Side-chain swaps in a minibinder against a Natranaerovirga DUF2935 family protein

Target, a DUF2935 family protein or possibly one domain of it: MFFSIYGGILPLRVLEEISFWKLQEKEHTTVILQTLEVLEPIYIQELERWHIDLAETEETANDYLRAYASPTNGRIFTLEELDPFIQHCFDQSNQFIIFLAEMINNSIVADIQRFAPIIVDHVIRESRYFVDITQKLIEGEVITFDPLDT

Starting binder, 68 residues: MKIEDIDFENLDLEELVRKYVEFKKKSDDEESDFLSEAEEAAKGNEKKSVLAKFFRHDYEFEVYYLGR

Folding the sequences together gives this model.
């Protein structure tokens, strides 16, 4: 893997994207919990668990980033070393999407707070964008982290 | 509908989301003005503030990540 030889610029960018998107997914659980007022208790409990789990993943990404930034003990990680964490992040976001789709299809919330599918559909779109990026990375495809490249 | 016709402080959450969807279909300037008014009117209302922040993130996602 040629780019891992040159000091890990790409792994740093990957960790920055993970940190950002795990923060977003965590905050999305808060948006749902605060605005969808008639969710059944089982969905509330599951969302609270998702919030904790996504926050832990965000913190893990931030721990890696702090290790890169250490002025005396800085560490460079290869994509190969990060692969289990990248796979975890990919699987986690896929599972989150599946949960959100199940919740909105089975909860009474869509019948009572009819804006709820609008909120949940947006949340799913953002998580799917991250899943698509991490899938390409796992498959070894060249990806661009510049969202303005259209 | 024009932004000056909207009484943002008296919208409930359902109305606020539905108007956001309506303004997403308008020009970028009209959508941006809606976001700014919603953010201002949401001050002091925790749930509206959560939604206004969410609308801003949705807009930024479409512009910066999807290339709108």

The site is mostly helical and spans target residues F20 to E37 and I112 to Y129. Binder helix 3 runs from target V31 and T35, past I119 and H122, to the aromatic F20, W21 and Y129, while binder helix 1 covers target R114, F115 and I118. All structures and outcomes here are computed predictions, and none has been confirmed by experiment.

Swaps always name binder residues. Each mutant is built on and compared with the current lead, initially the starting binder.

1. F54A replaces a ring that rests against target H28, V31, I119, H122 and V123. The mutant comes out behind in the prediction. Alanine reaches only V31, probably leaving a largely hydrophobic pocket underfilled.

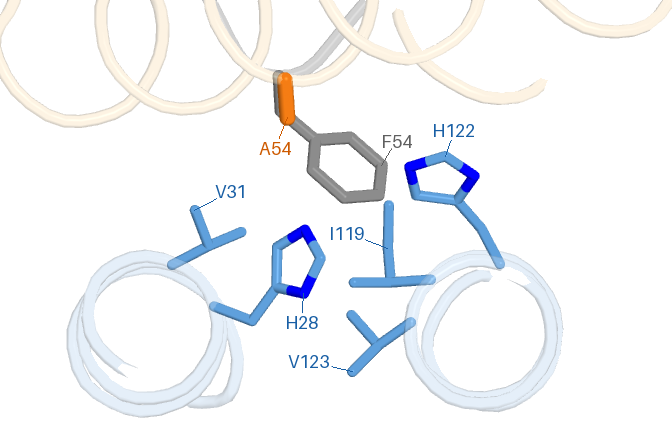
F54A, with the old side chain gray, the new one orange, and target H28, V31, I119, H122 and V123 blue. In every panel, a dashed line is a polar contact in that particular model; the discussion ignores those that don't recur across predictions.

2. K53H/F61Y/Y65F alters a lysine paired with target E27 and two rings that share target W21 and Y129. The predicted loss is large. Binder Y61 hydrogen-bonds to target E17 and W21, but H53 and F65 hold no lasting contact, so the new bonds may not repay what is lost.

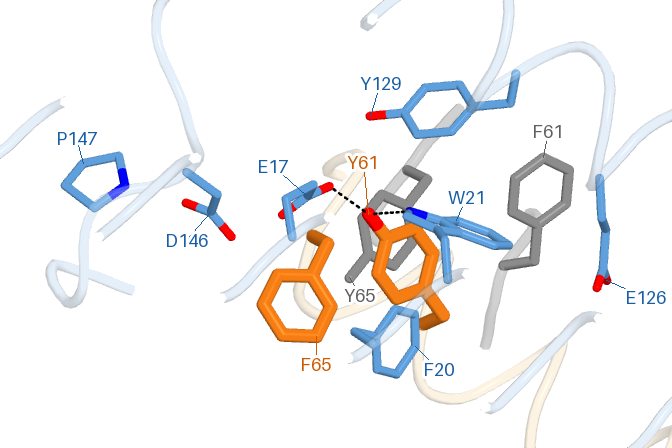
F61Y and Y65F near target E17, F20, W21, E126 and Y129.

3. H57N changes a histidine that grazes target Q24 and E126. The prediction is essentially level, and the swap is not kept. Asparagine brushes the same pair, suggesting that neither side chain contributes much.

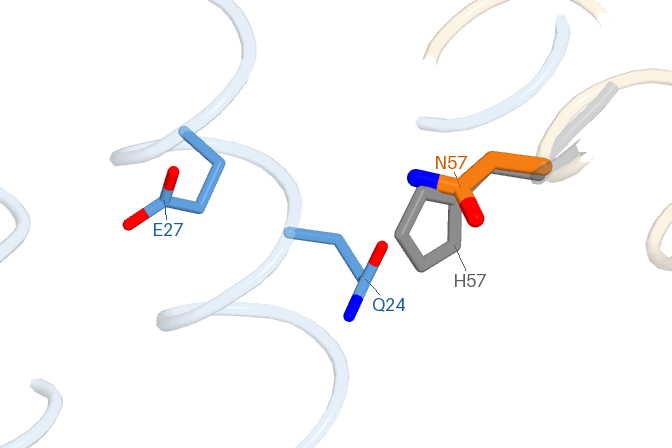
H57N beside target Q24 and E27.

4. F54W/Y65F changes the ring in the pocket around target V31 and the tyrosine on target F20, W21 and Y129. A predicted loss follows. Binder F65 keeps those partners, whereas W54 loses target H28 and V123, perhaps because the larger indole seats poorly.

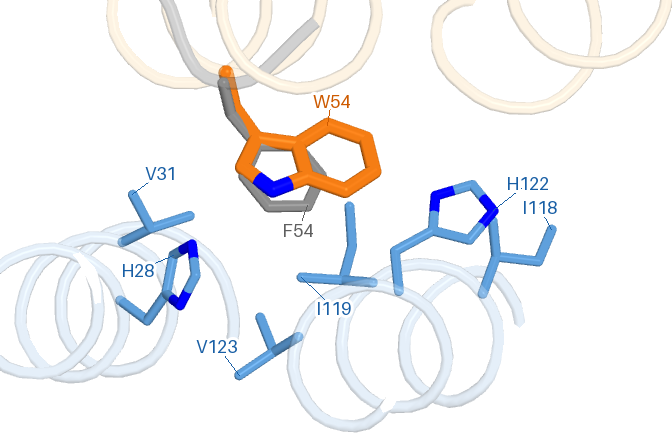
F54W among target H28, V31, I119, H122 and V123.

5. In K19D/V50I/E62D, the lysine has no regular partner, the valine touches target V31 and Q34, and the glutamate forms a salt bridge with target R125. This mutant falls far behind in the prediction. Binder I50 adds target T35, while neither aspartate engages the target. The missing bridge may contribute, but the swaps cannot be separated.

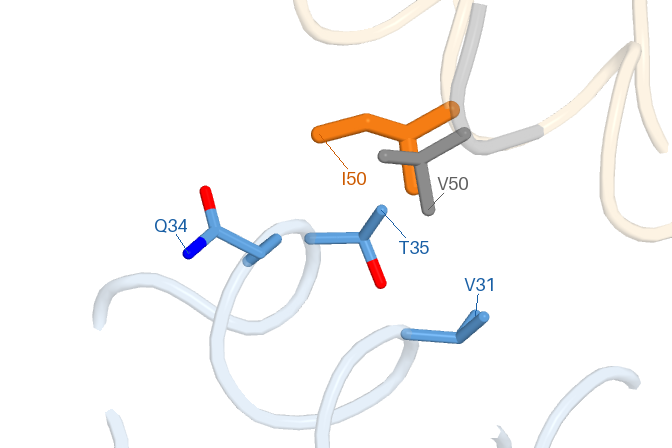
V50I with target V31, Q34 and T35.

6. Y20F/V50I/H57R alters a tyrosine without stable target contact, the valine on target V31 and Q34, and the histidine skimming target Q24 and E126. It comes out ahead in the prediction and becomes the current lead. Binder F20 stays out of contact, I50 adds target T35, and R57 hydrogen-bonds to target Q24. Binder L51 and F55 also settle against target I119, and L66 against target Y129. Helix 3 may sit more snugly, though no single swap can take the credit.

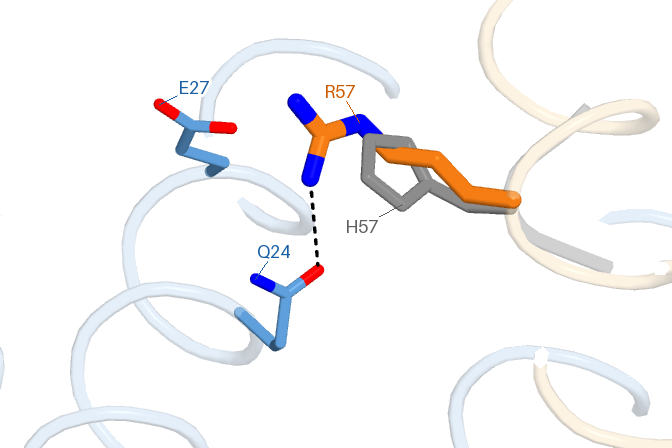
H57R beside target Q24 and E27.

7. L13W/R18Y replaces a leucine on target F115 and an arginine near the like-charged target R114. The result is a predicted loss. Both new rings touch F115, with W13 also reaching target T35 and Y18 target I118. However, binder E14 loses its hydrogen bonds to the target backbone at R114 and F115, suggesting that the added bulk displaces a useful polar contact.

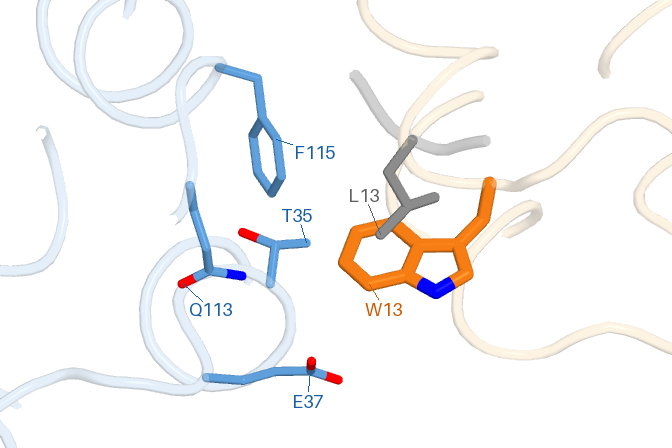
L13W near target T35, E37, Q113 and F115.

8. K47R/Y65Q/L66K changes a lysine bonded to target E37 and the Q34 backbone, the tyrosine on the target's aromatic patch, and a leucine on target Y129. The prediction puts it behind. Binder R47 keeps the salt bridge but not the backbone bond, Q65 retains only Y129, and K66 disengages. Reduced hydrophobic coverage and the lost bond are both plausible causes.

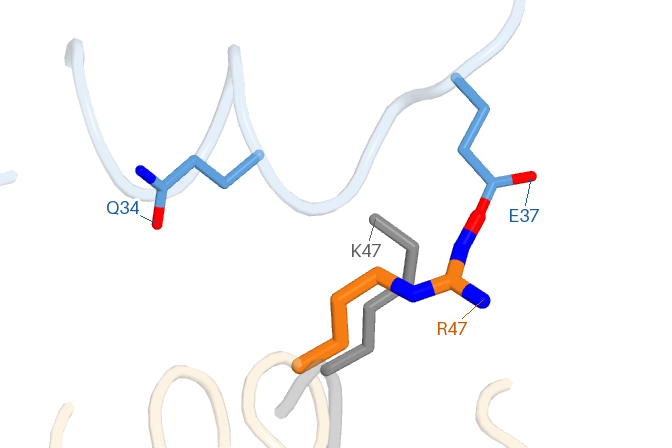
K47R with target Q34 and E37.

9. F54Y/R57H adds a hydroxyl to the ring in the target's V31 pocket and reverts the arginine bonded to target Q24. A large predicted loss results. Binder Y54 keeps the same neighbors, and H57 hydrogen-bonds to target Q24 and E126, so the contacts do not explain it. Burying the hydroxyl without a partner is one possible cost.

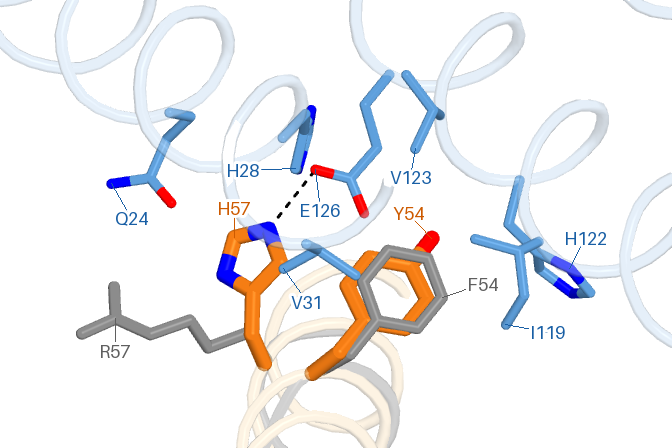
F54Y and R57H among target Q24, H28, V31, H122 and E126.

10. K47P removes the lysine that holds target E37 and the Q34 backbone. The mutant lands far behind in the prediction. Its placement on the target is too uncertain for contacts to be read. Proline cannot form the salt bridge and may also distort helix 3.

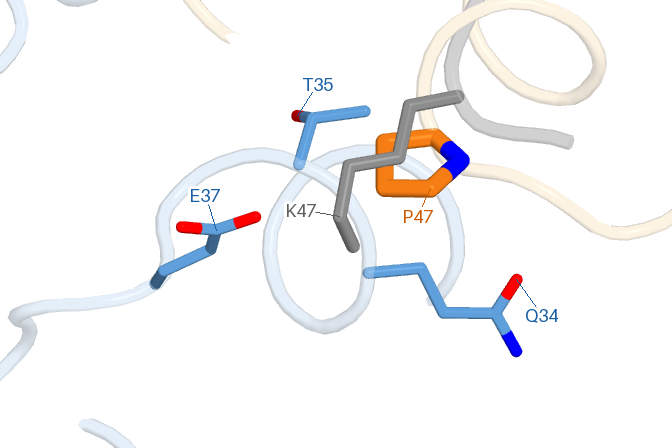
K47P near target Q34, T35 and E37.

11. D58R reverses the charge of an aspartate that touches target H122, pairs with R125 and lies near E126. It comes out behind in the prediction. The arginine bridges to target E126 but approaches the positive R125, while binder E62 loses its salt bridge and Y65 leaves target F20 and W21. A long cation here appears to disrupt its neighbors.

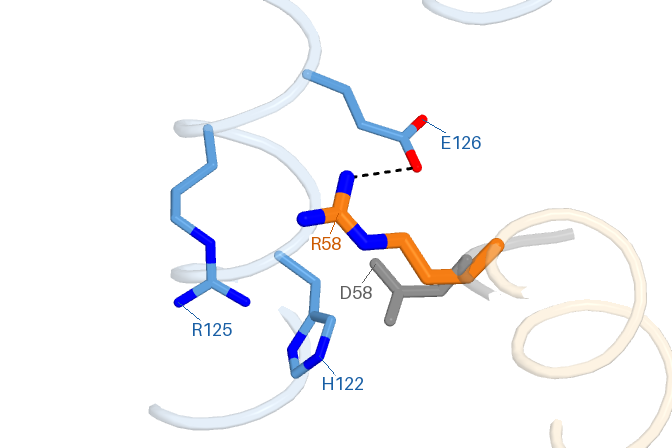
D58R with target H122, R125 and E126.

12. Y65I replaces the tyrosine lying against target F20, W21 and Y129. This brings a predicted gain, and the mutant becomes the current lead. Isoleucine keeps W21 and Y129 and gives up F20. No added contact explains the gain, but a compact nonpolar side chain may fit these rings better.

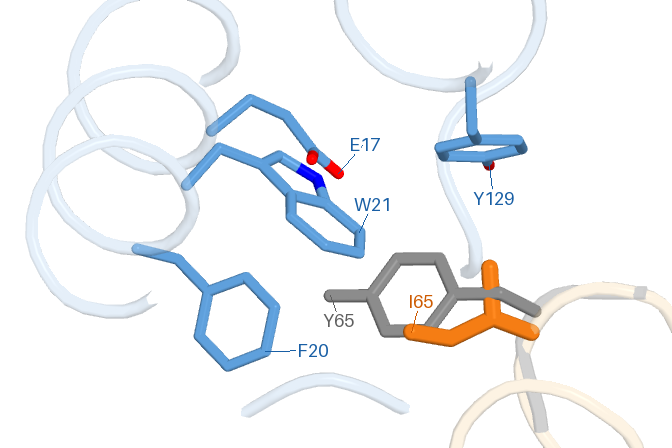
Y65I near target E17, F20, W21 and Y129.

13. E62D shortens the acid paired with target R125. The mutant roughly ties in the prediction, and the current lead stands. Here aspartate preserves the bridge and binder F61 also touches R125, so the shorter acid alone seems unlikely to account for mutant 5.

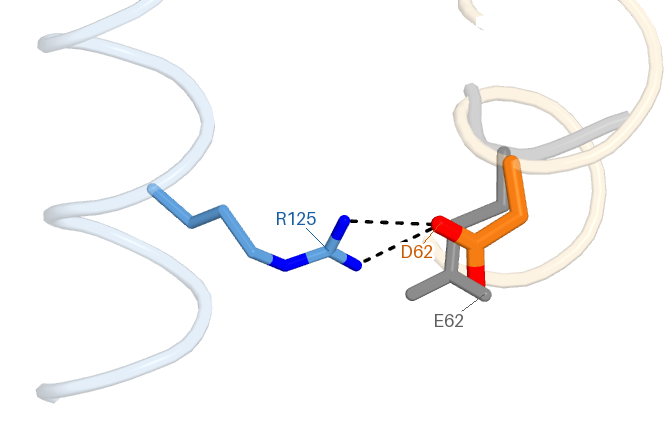
E62D beside target R125.

14. E14I/F61L/L66F changes the glutamate bonded to the target backbone at R114 and F115, the ring on target W21, E126 and Y129, and the leucine on Y129. The prediction shows a large loss. Binder I14 stays in contact without the hydrogen bonds, L61 trades target Y129 for F20, and F66 finds no stable partner. Any of these could contribute.

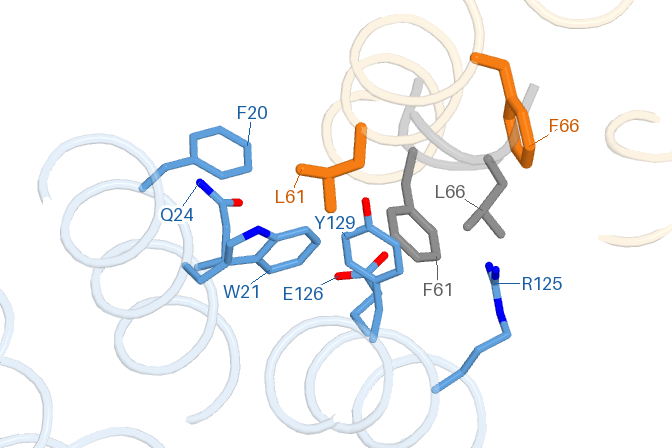
F61L and L66F among target F20, W21, E126 and Y129.

15. E14K/R57D reverses two charges, at the glutamate bonded to the target's R114 and F115 backbone and the arginine bonded to target Q24. It finishes far behind in the prediction. Binder K14 only grazes F115, D57 sits near the negative target E27, and K47 loses its backbone bond. Lost hydrogen bonds and repulsion probably combine.

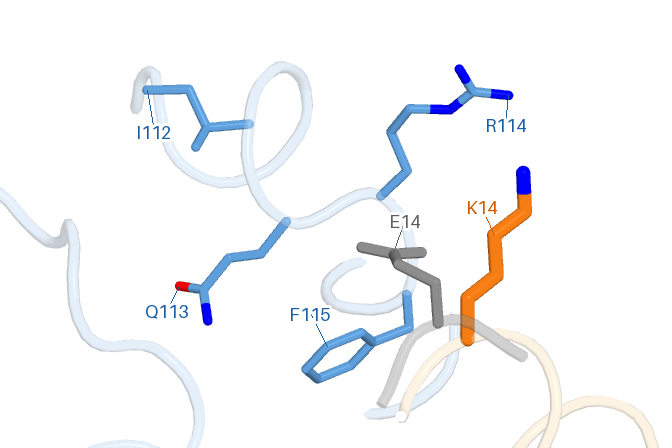
E14K near target I112, Q113, R114 and F115.

16. D33E/D58A alters a helix 2 aspartate with no persistent contact and the aspartate on target H122, close to E126. The mutant comes out ahead in the prediction and is carried forward as the current lead. Binder E33 remains unengaged, and A58 keeps H122. Relief of repulsion from target E126 is a likely reason, although D58A is not tested alone.

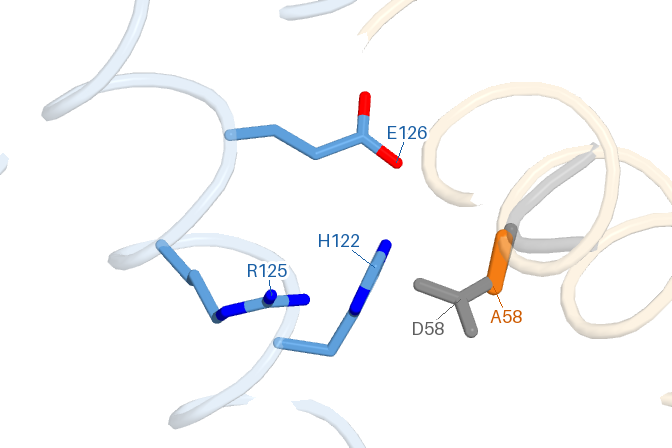
D58A with target H122, R125 and E126.

17. F55L/A58R/F61Y changes a ring on target I118 and I119, the alanine on target H122, and the ring on target W21, E126 and Y129. The predicted loss is large. Binder L55 scarcely reaches I119, R58 again pairs with E126 close to R125, and Y61 exchanges E126 for target F20. Thinner hydrophobic packing and the awkward charge may both matter.

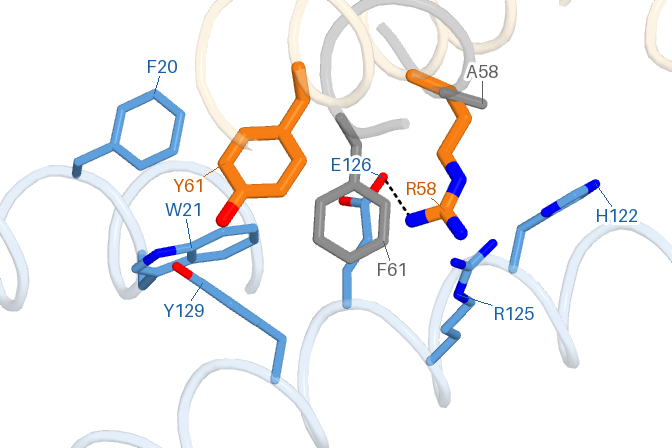
F61Y and A58R among target F20, W21, H122, R125, E126 and Y129.

The best design is mutant 16, which carries Y20F/D33E/V50I/H57R/D58A/Y65I and comes out far ahead of the starting binder, with a confidently predicted interface.

Final binder: MKIEDIDFENLDLEELVRKFVEFKKKSDDEESEFLSEAEEAAKGNEKKSILAKFFRRAYEFEVYILGR

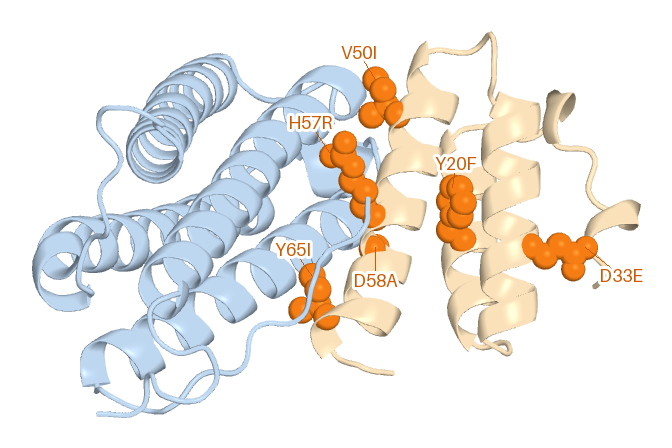
The final complex, with the target pale blue, the binder pale orange, and side chains that differ from the start as orange spheres.

Against this target, the predictions favor a hydrophobic face on binder helix 3, centered on phenylalanine at position 54. Alanine there falls behind, as do mutants containing tryptophan or tyrosine. Binder I50, L51 and F55 extend that face over target V31, T35, I118 and I119, while F61, I65 and L66 cover the patch around target W21 and Y129. Only the isoleucine at 65 is isolated as a predicted gain.

Around this face, the favored binder has glutamate at 14 for the target backbone at R114 and F115, lysine at 47 for target Q34 and E37, and either acid at 62 for target R125. It carries arginine at 57, although its bond to target Q24 is not among the final contacts, and a small neutral residue at 58, beside the target's opposite charges R125 and E126. The predictions argue against proline at 47 and arginine at 58. Less directly, since the evidence comes from combined swaps, they disfavor bulky rings at 13 and 18, replacing binder E14, F55 or F61, and putting glutamine and lysine at 65 and 66.